Client: Which surface of the target does the binder cover? The target is the flagellar protein FlgN from Gemmatimonadetes, and the binder is a 65-residue minibinder.

Target sequence: MNIQIPVSAGELIDRITILRLKQARIRDRGKLANVTSELERLDEICERTIGPLEEAPLRVTARLRELEAVNRGIWDVEDKLRALERARDFGTRFIEAARQVYRLNDERHRLKRALSEDYGSAMLEEKSHASADTELDPA

Starting binder: MLEEAKRAFVDALLDHPSDDPGELPYAKAVVEAMEPLVDAGDDPSEEAVERFLAALRRFLEYRRR

Predicted structure:
Amino acid sequence: MNIQIPVSAGELIDRITILRLKQARIRDRGKLANVTSELERLDEICERTIGPLEEAPLRVTARLRELEAVNRGIWDVEDKLRALERARDFGTRFIEAARQVYRLNDERHRLKRALSEDYGSAMLEEKSHASADTELDPA
Amino acid sequence: MLEEAKRAFVDALLDHPSDDPGELPYAKAVVEAMEPLVDAGDDPSEEAVERFLAALRRFLEYRRR
């Protein structure tokens, strides 16, 4: 008996948005090649399991765009933290940046959960013949 | 010494993207403990320093799992 341990739709989508962001911003050819290879693999899994993201319902695409924006925000605030650390500036701007990191991550987790629910509900209603009520990742 | 602790917090925040929502209360606690230190400027109370270091220790211990 084979046990599939599915990644939630929200986790898959989140990783794809992070890889897309890396692909757009990374200049190192070796790192870029690794990112591109992994993104291709995850895109194939995504299309096979939950369908092409560009064909998703409006509710999902709105949440996808929000998640992309949140992940861009996390990237930008982490760059700010690096700059503040290099300058040894641990005052108010540092506090605000550190607060933004955990607030953005909280929103990221909320969006990941919402996307997982969207595909669970949407997939059940639209693809009642698609196999799968399997689930659980002990991770 | 206090600066080294603040660097350790930055390093932890930057080392991995947070994939675990259980970490967020720990990170929040560190930030909240830092606010009195920033407000005090050059003269933080010993208690404020101890609270920050304790919060940081708990955060870093959580991360090591």

Consultant: It covers a mostly helical face, where the target's L81, F90, F94, I95, A98 and Y102 form a hydrophobic patch among charged residues such as E85, R88 and R99. The binder lays its first two helices and their connecting loop across it. All structures and outcomes here are computed, so they are plausible estimates rather than measurements.

Client: Does R7->Y + L14->D in the binder make the association less stable?

Consultant: Yes, it is predicted to be far less stable. In helix 1, R7 forms a salt bridge with the target's E85, while L14 rests against its E78, L81 and R82. With both swaps, no reliable binding arrangement emerges. Aspartate may be unwelcome beside E78, but this design cannot separate the two effects.

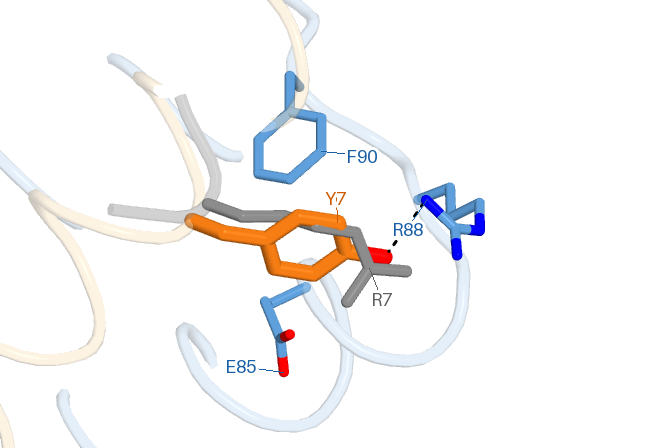
R7->Y near target E85, R88 and F90, with the old side chain gray, the new one orange and target residues blue. Only one of the repeated predictions is pictured each time, with dashes for its possible hydrogen bonds; only those that persist from model to model count as bonds in the text.

Client: How does M1->S affect recognition of the target?

Consultant: Predicted recognition is essentially the same. Neither residue at the binder's N-terminus keeps in touch with the target. A backbone hydrogen bond appears elsewhere, between binder S18 and target H109, without evident benefit. M1 stays.

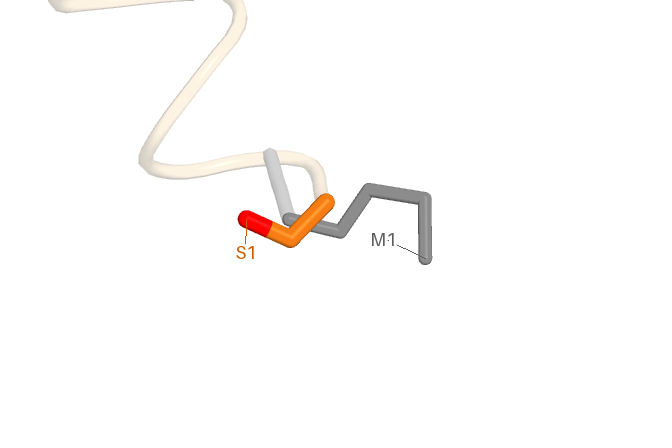
M1->S, with no target residue near enough to draw.

Client: Does M34->Y favour or disfavour binding?

Consultant: It does neither in the prediction. M34, in helix 2, lies against the target's F94 and I95. Tyrosine preserves both contacts and adds a hydrogen bond to the backbone of target F90. The ring apparently fits but offers no advantage, so M34 remains.

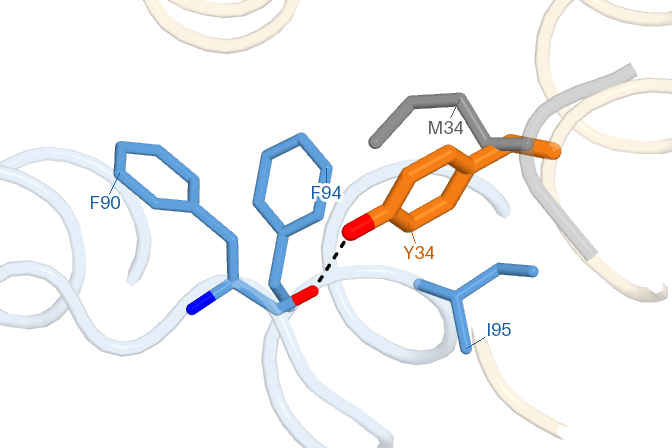
M34->Y beside target F90, F94 and I95.

Client: Relative to the working design, is M34->I tighter or looser?

Consultant: Far looser, as modelled. Methionine's packing against target F94 and I95 gives way to an uncertain placement of the whole binder. Since the larger tyrosine is tolerated, isoleucine's shorter reach or its branching next to the backbone may be responsible.

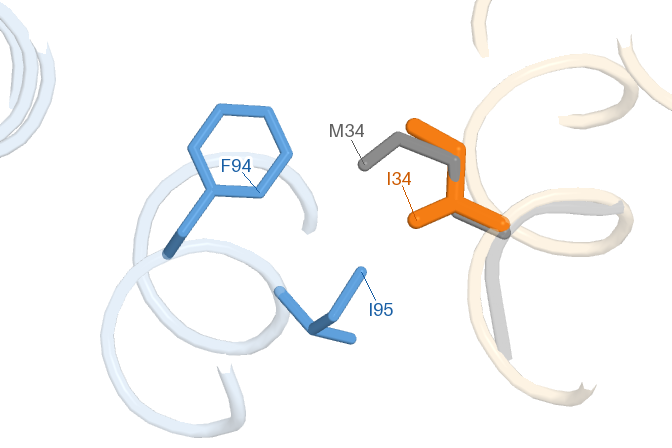
M34->I beside target F94 and I95.

Client: Is M34->V a favourable change?

Consultant: No, it is predicted to be strongly unfavourable. Again, no convincing complex forms. Valine is also short and branched, which supports the idea that meeting target F94 and I95 takes a suitable shape as well as hydrophobicity.

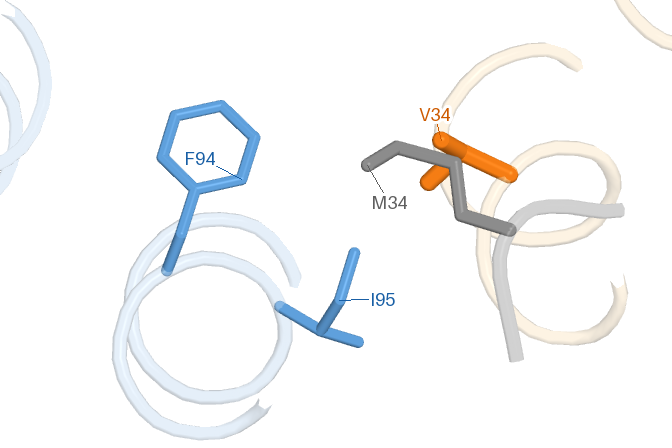
M34->V beside target F94 and I95.

Client: Does R7->W destabilise the association?

Consultant: Yes, computed stability falls sharply. Arginine sits between the target's E85 and R88, whereas tryptophan leaves the binder without a dependable placement. A bulky ring probably suits this charged spot poorly, which could also apply to the earlier tyrosine.

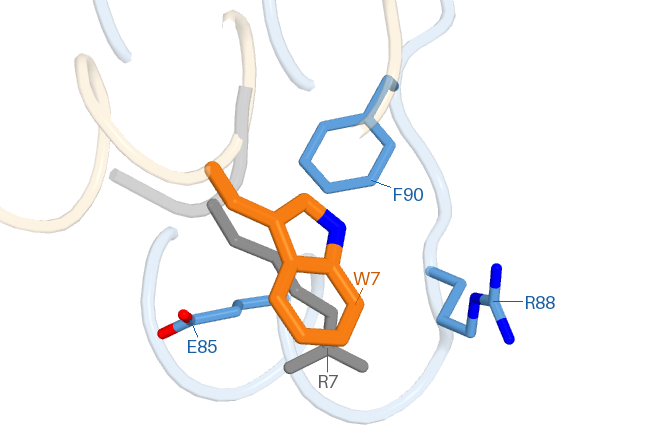
R7->W near target E85, R88 and F90.

Client: What does V10->L do to recognition?

Consultant: Recognition is predicted to improve. V10, in helix 1, touches the target's E85 and F94. Leucine keeps both and also reaches L81, plausibly filling the hydrophobic patch better. Elsewhere, binder A27 meets target Y102, while binder L24 loses target N105. L10 joins the working design.

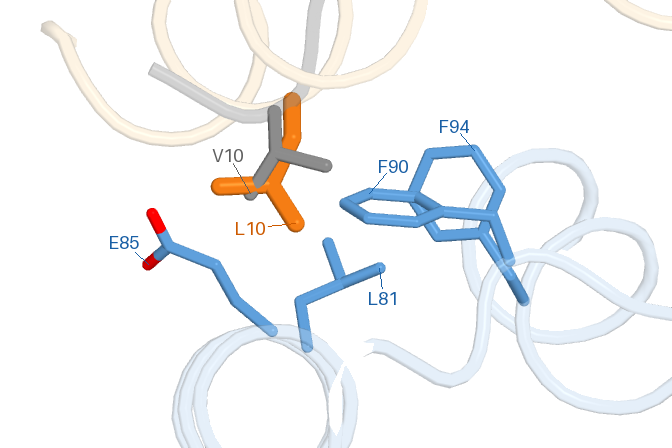
V10->L among target L81, E85, F90 and F94.

Client: Comment on whether L24->V favours or disfavours binding.

Consultant: It favours binding in the prediction. Both side chains, in helix 2, lean on the target's Y102 and D106, so the contacts do not explain the gain. V24 is carried forward with L10.

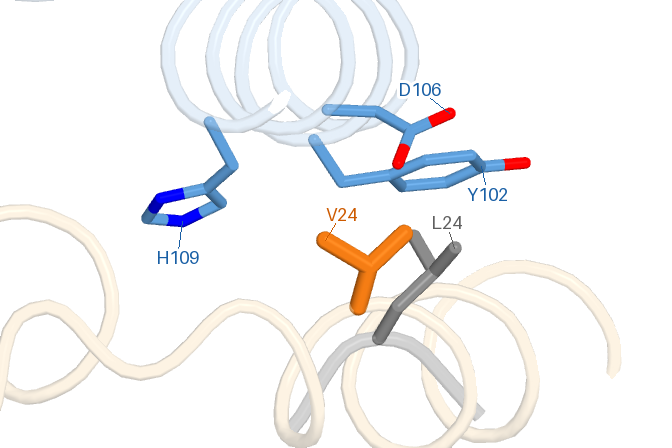
L24->V near target Y102, D106 and H109.

Client: Is V38->Y tighter or looser than the working design?

Consultant: It is expected to be much looser. V38, in helix 2, nestles against the target's G91 and I95, and with tyrosine no trustworthy arrangement is found. There may be too little room for a ring so near the target's loop. V38 stays.

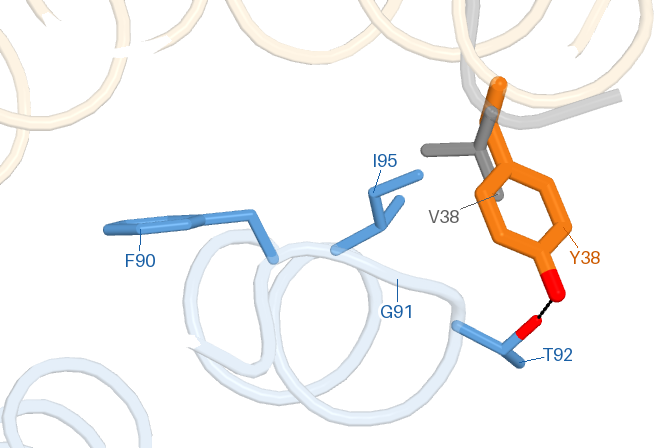
V38->Y near target F90, G91, T92 and I95.

Client: Would R7->E + V31->M be favourable?

Consultant: The pair is predicted to be neutral. Position 7 lies near both target E85 and R88, so reversing its charge moves the salt bridge to R88 and the repulsion to E85. In helix 2, methionine keeps V31's contacts with target A98 and R99 but loses Y102. The swaps could offset each other, although the result suggests that the original salt bridge is replaceable. Neither is kept.

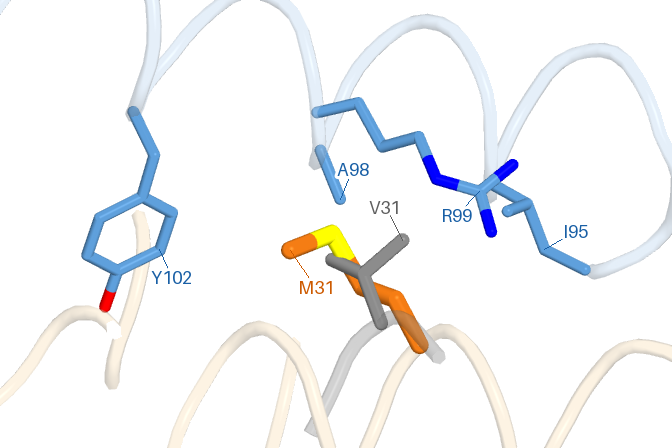
V31->M near target I95, A98, R99 and Y102.

Client: Does D20->H + K28->D make the association less stable?

Consultant: No, the modelled association becomes more stable. In the binder's loop, D20 only grazes target H109, whereas histidine makes a backbone hydrogen bond with it. In helix 2, K28 simply rests on target Y102. Aspartate keeps that contact, adds hydrogen bonding to Y102 and forms a salt bridge with target R103, whose positive charge should suit it better than lysine.

Binder L13 also gains contact with target V101 and Y102, while binder D19 loses its salt bridge to target R108. Neither swap can take sole credit, and both enter the working design.

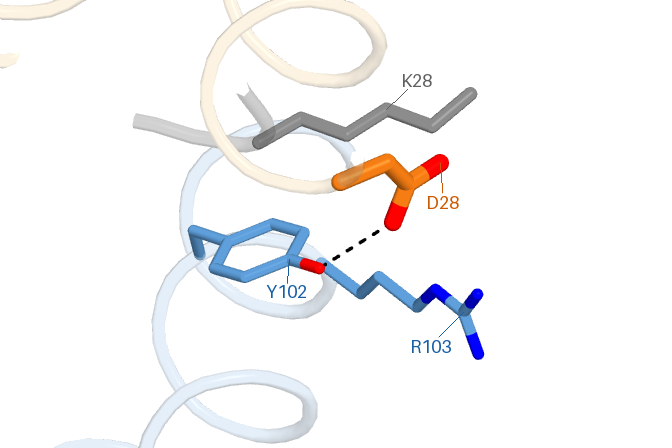
K28->D beside target Y102 and R103.

Client: What is the effect of V38->G on recognition?

Consultant: Recognition looks about the same in the prediction. Glycine gives up valine's contacts with target G91 and I95, so these seem dispensable. That points to bulk as the trouble with tyrosine here. The working design retains V38.

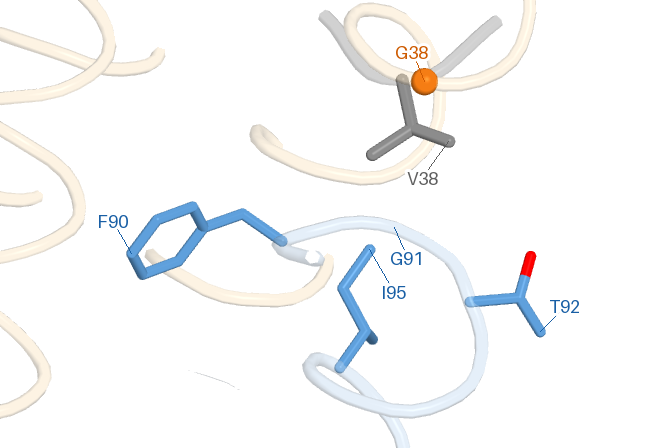
V38->G near target F90, G91, T92 and I95.

Client: Does L13->F + V38->G favour or disfavour binding?

Consultant: It strongly disfavours predicted binding. Phenylalanine, in helix 1, touches target A98, V101 and Y102 as leucine does, and glycine again makes no lasting contact. However, the binder shifts, separating its D28 from target R103, its V24 from D106 and its V31 from Y102. Because V38->G alone is neutral, the larger ring is the likely cause, possibly in combination with glycine. Both are dropped.

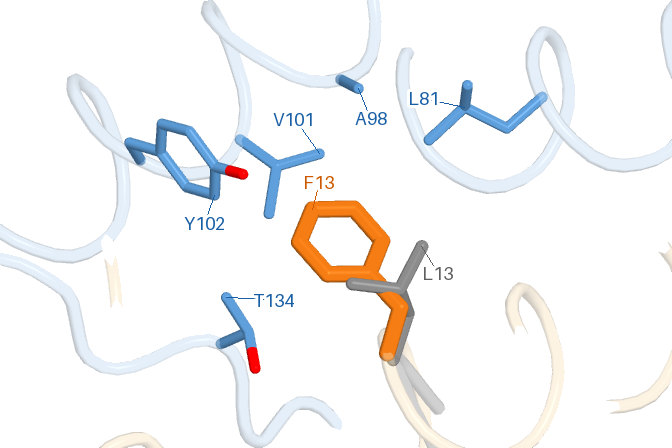
L13->F near target L81, A98, V101, Y102 and T134, with the old binder laid onto the new pose.

Client: Compared with the working design, is S18->R tighter or looser?

Consultant: Neither, as predicted affinity is about level. S18, in the binder's loop, only brushes the target's R108, H109 and K112. Arginine finds no steady partner, perhaps turning away from those positive charges. S18 remains.

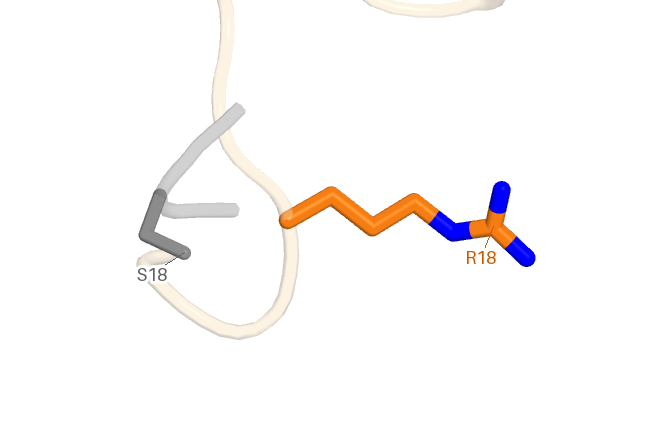
S18->R, with the old binder laid onto the new pose and no target residue near enough to draw.

Client: Is D28->P a favourable swap?

Consultant: No, it is computed to be highly unfavourable. Proline still touches target Y102 but loses the hydrogen bonds to it and the salt bridge to R103. It may also distort helix 2, so the lost polar contacts need not explain the whole decline. D28 stays.

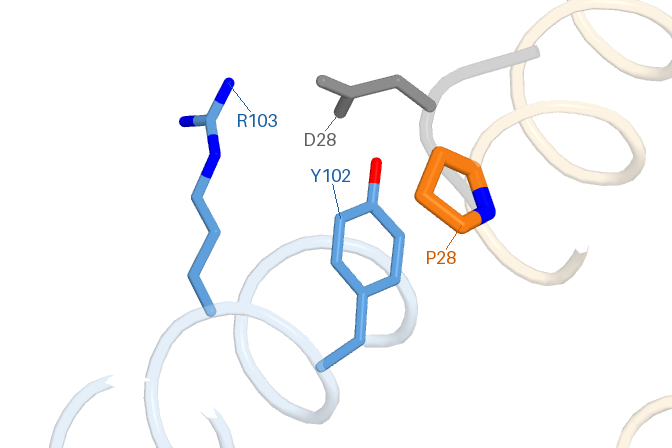
D28->P beside target Y102 and R103.

Client: Does L13->Y make the association less stable?

Consultant: Yes, predicted stability falls. Tyrosine keeps target V101 but exchanges A98 and Y102 for L81 and E78, hydrogen bonding to the latter, and the binder sits differently. As with phenylalanine, a ring here seems to disturb the fit that leucine allows. L13 stays.

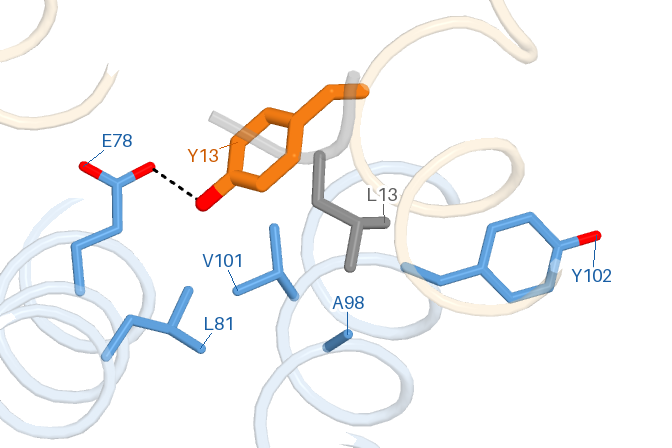
L13->Y among target E78, L81, A98, V101 and Y102.

Client: Which design is best overall?

Consultant: The one carrying V10->L + D20->H + L24->V + K28->D. It is predicted to bind far better than the starting binder, with a confidently modelled interface.

Final binder: MLEEAKRAFLDALLDHPSDHPGEVPYADAVVEAMEPLVDAGDDPSEEAVERFLAALRRFLEYRRR

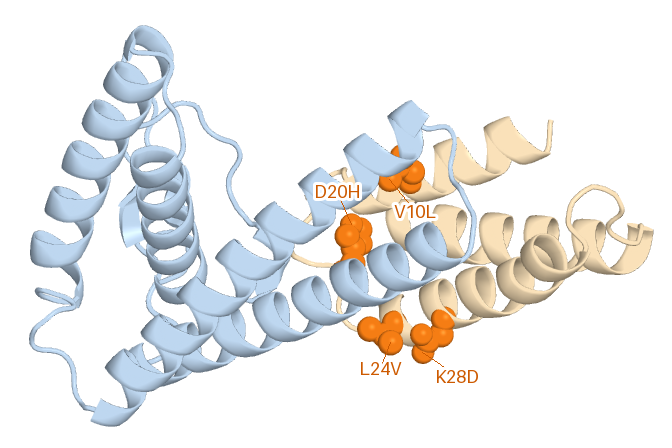
The final complex, with the target pale blue, the binder pale orange and side chains that differ from the start as orange spheres.

Client: What does this target want from a binder?

Consultant: The predictions favour a hydrophobic centre with closely fitted side chains. On the binder, that means leucine at 10 against target L81 and F94, leucine at 13 against A98, V101 and Y102, and methionine or tyrosine at 34 against F94 and I95. Around target Y102, they prefer valine to leucine at binder position 24, and favour aspartate at 28 together with histidine at 20 in the loop. Binder E3, R7 and E35 supply salt bridges to target R88, E85 and R99, respectively.

They argue against aromatic rings at binder positions 7, 13 and 38, short branched residues at 34, and proline at 28. Aspartate at 14 is suspect, though never tried alone. The swaps at 1 and 18, which have little contact with the target, make no clear predicted difference.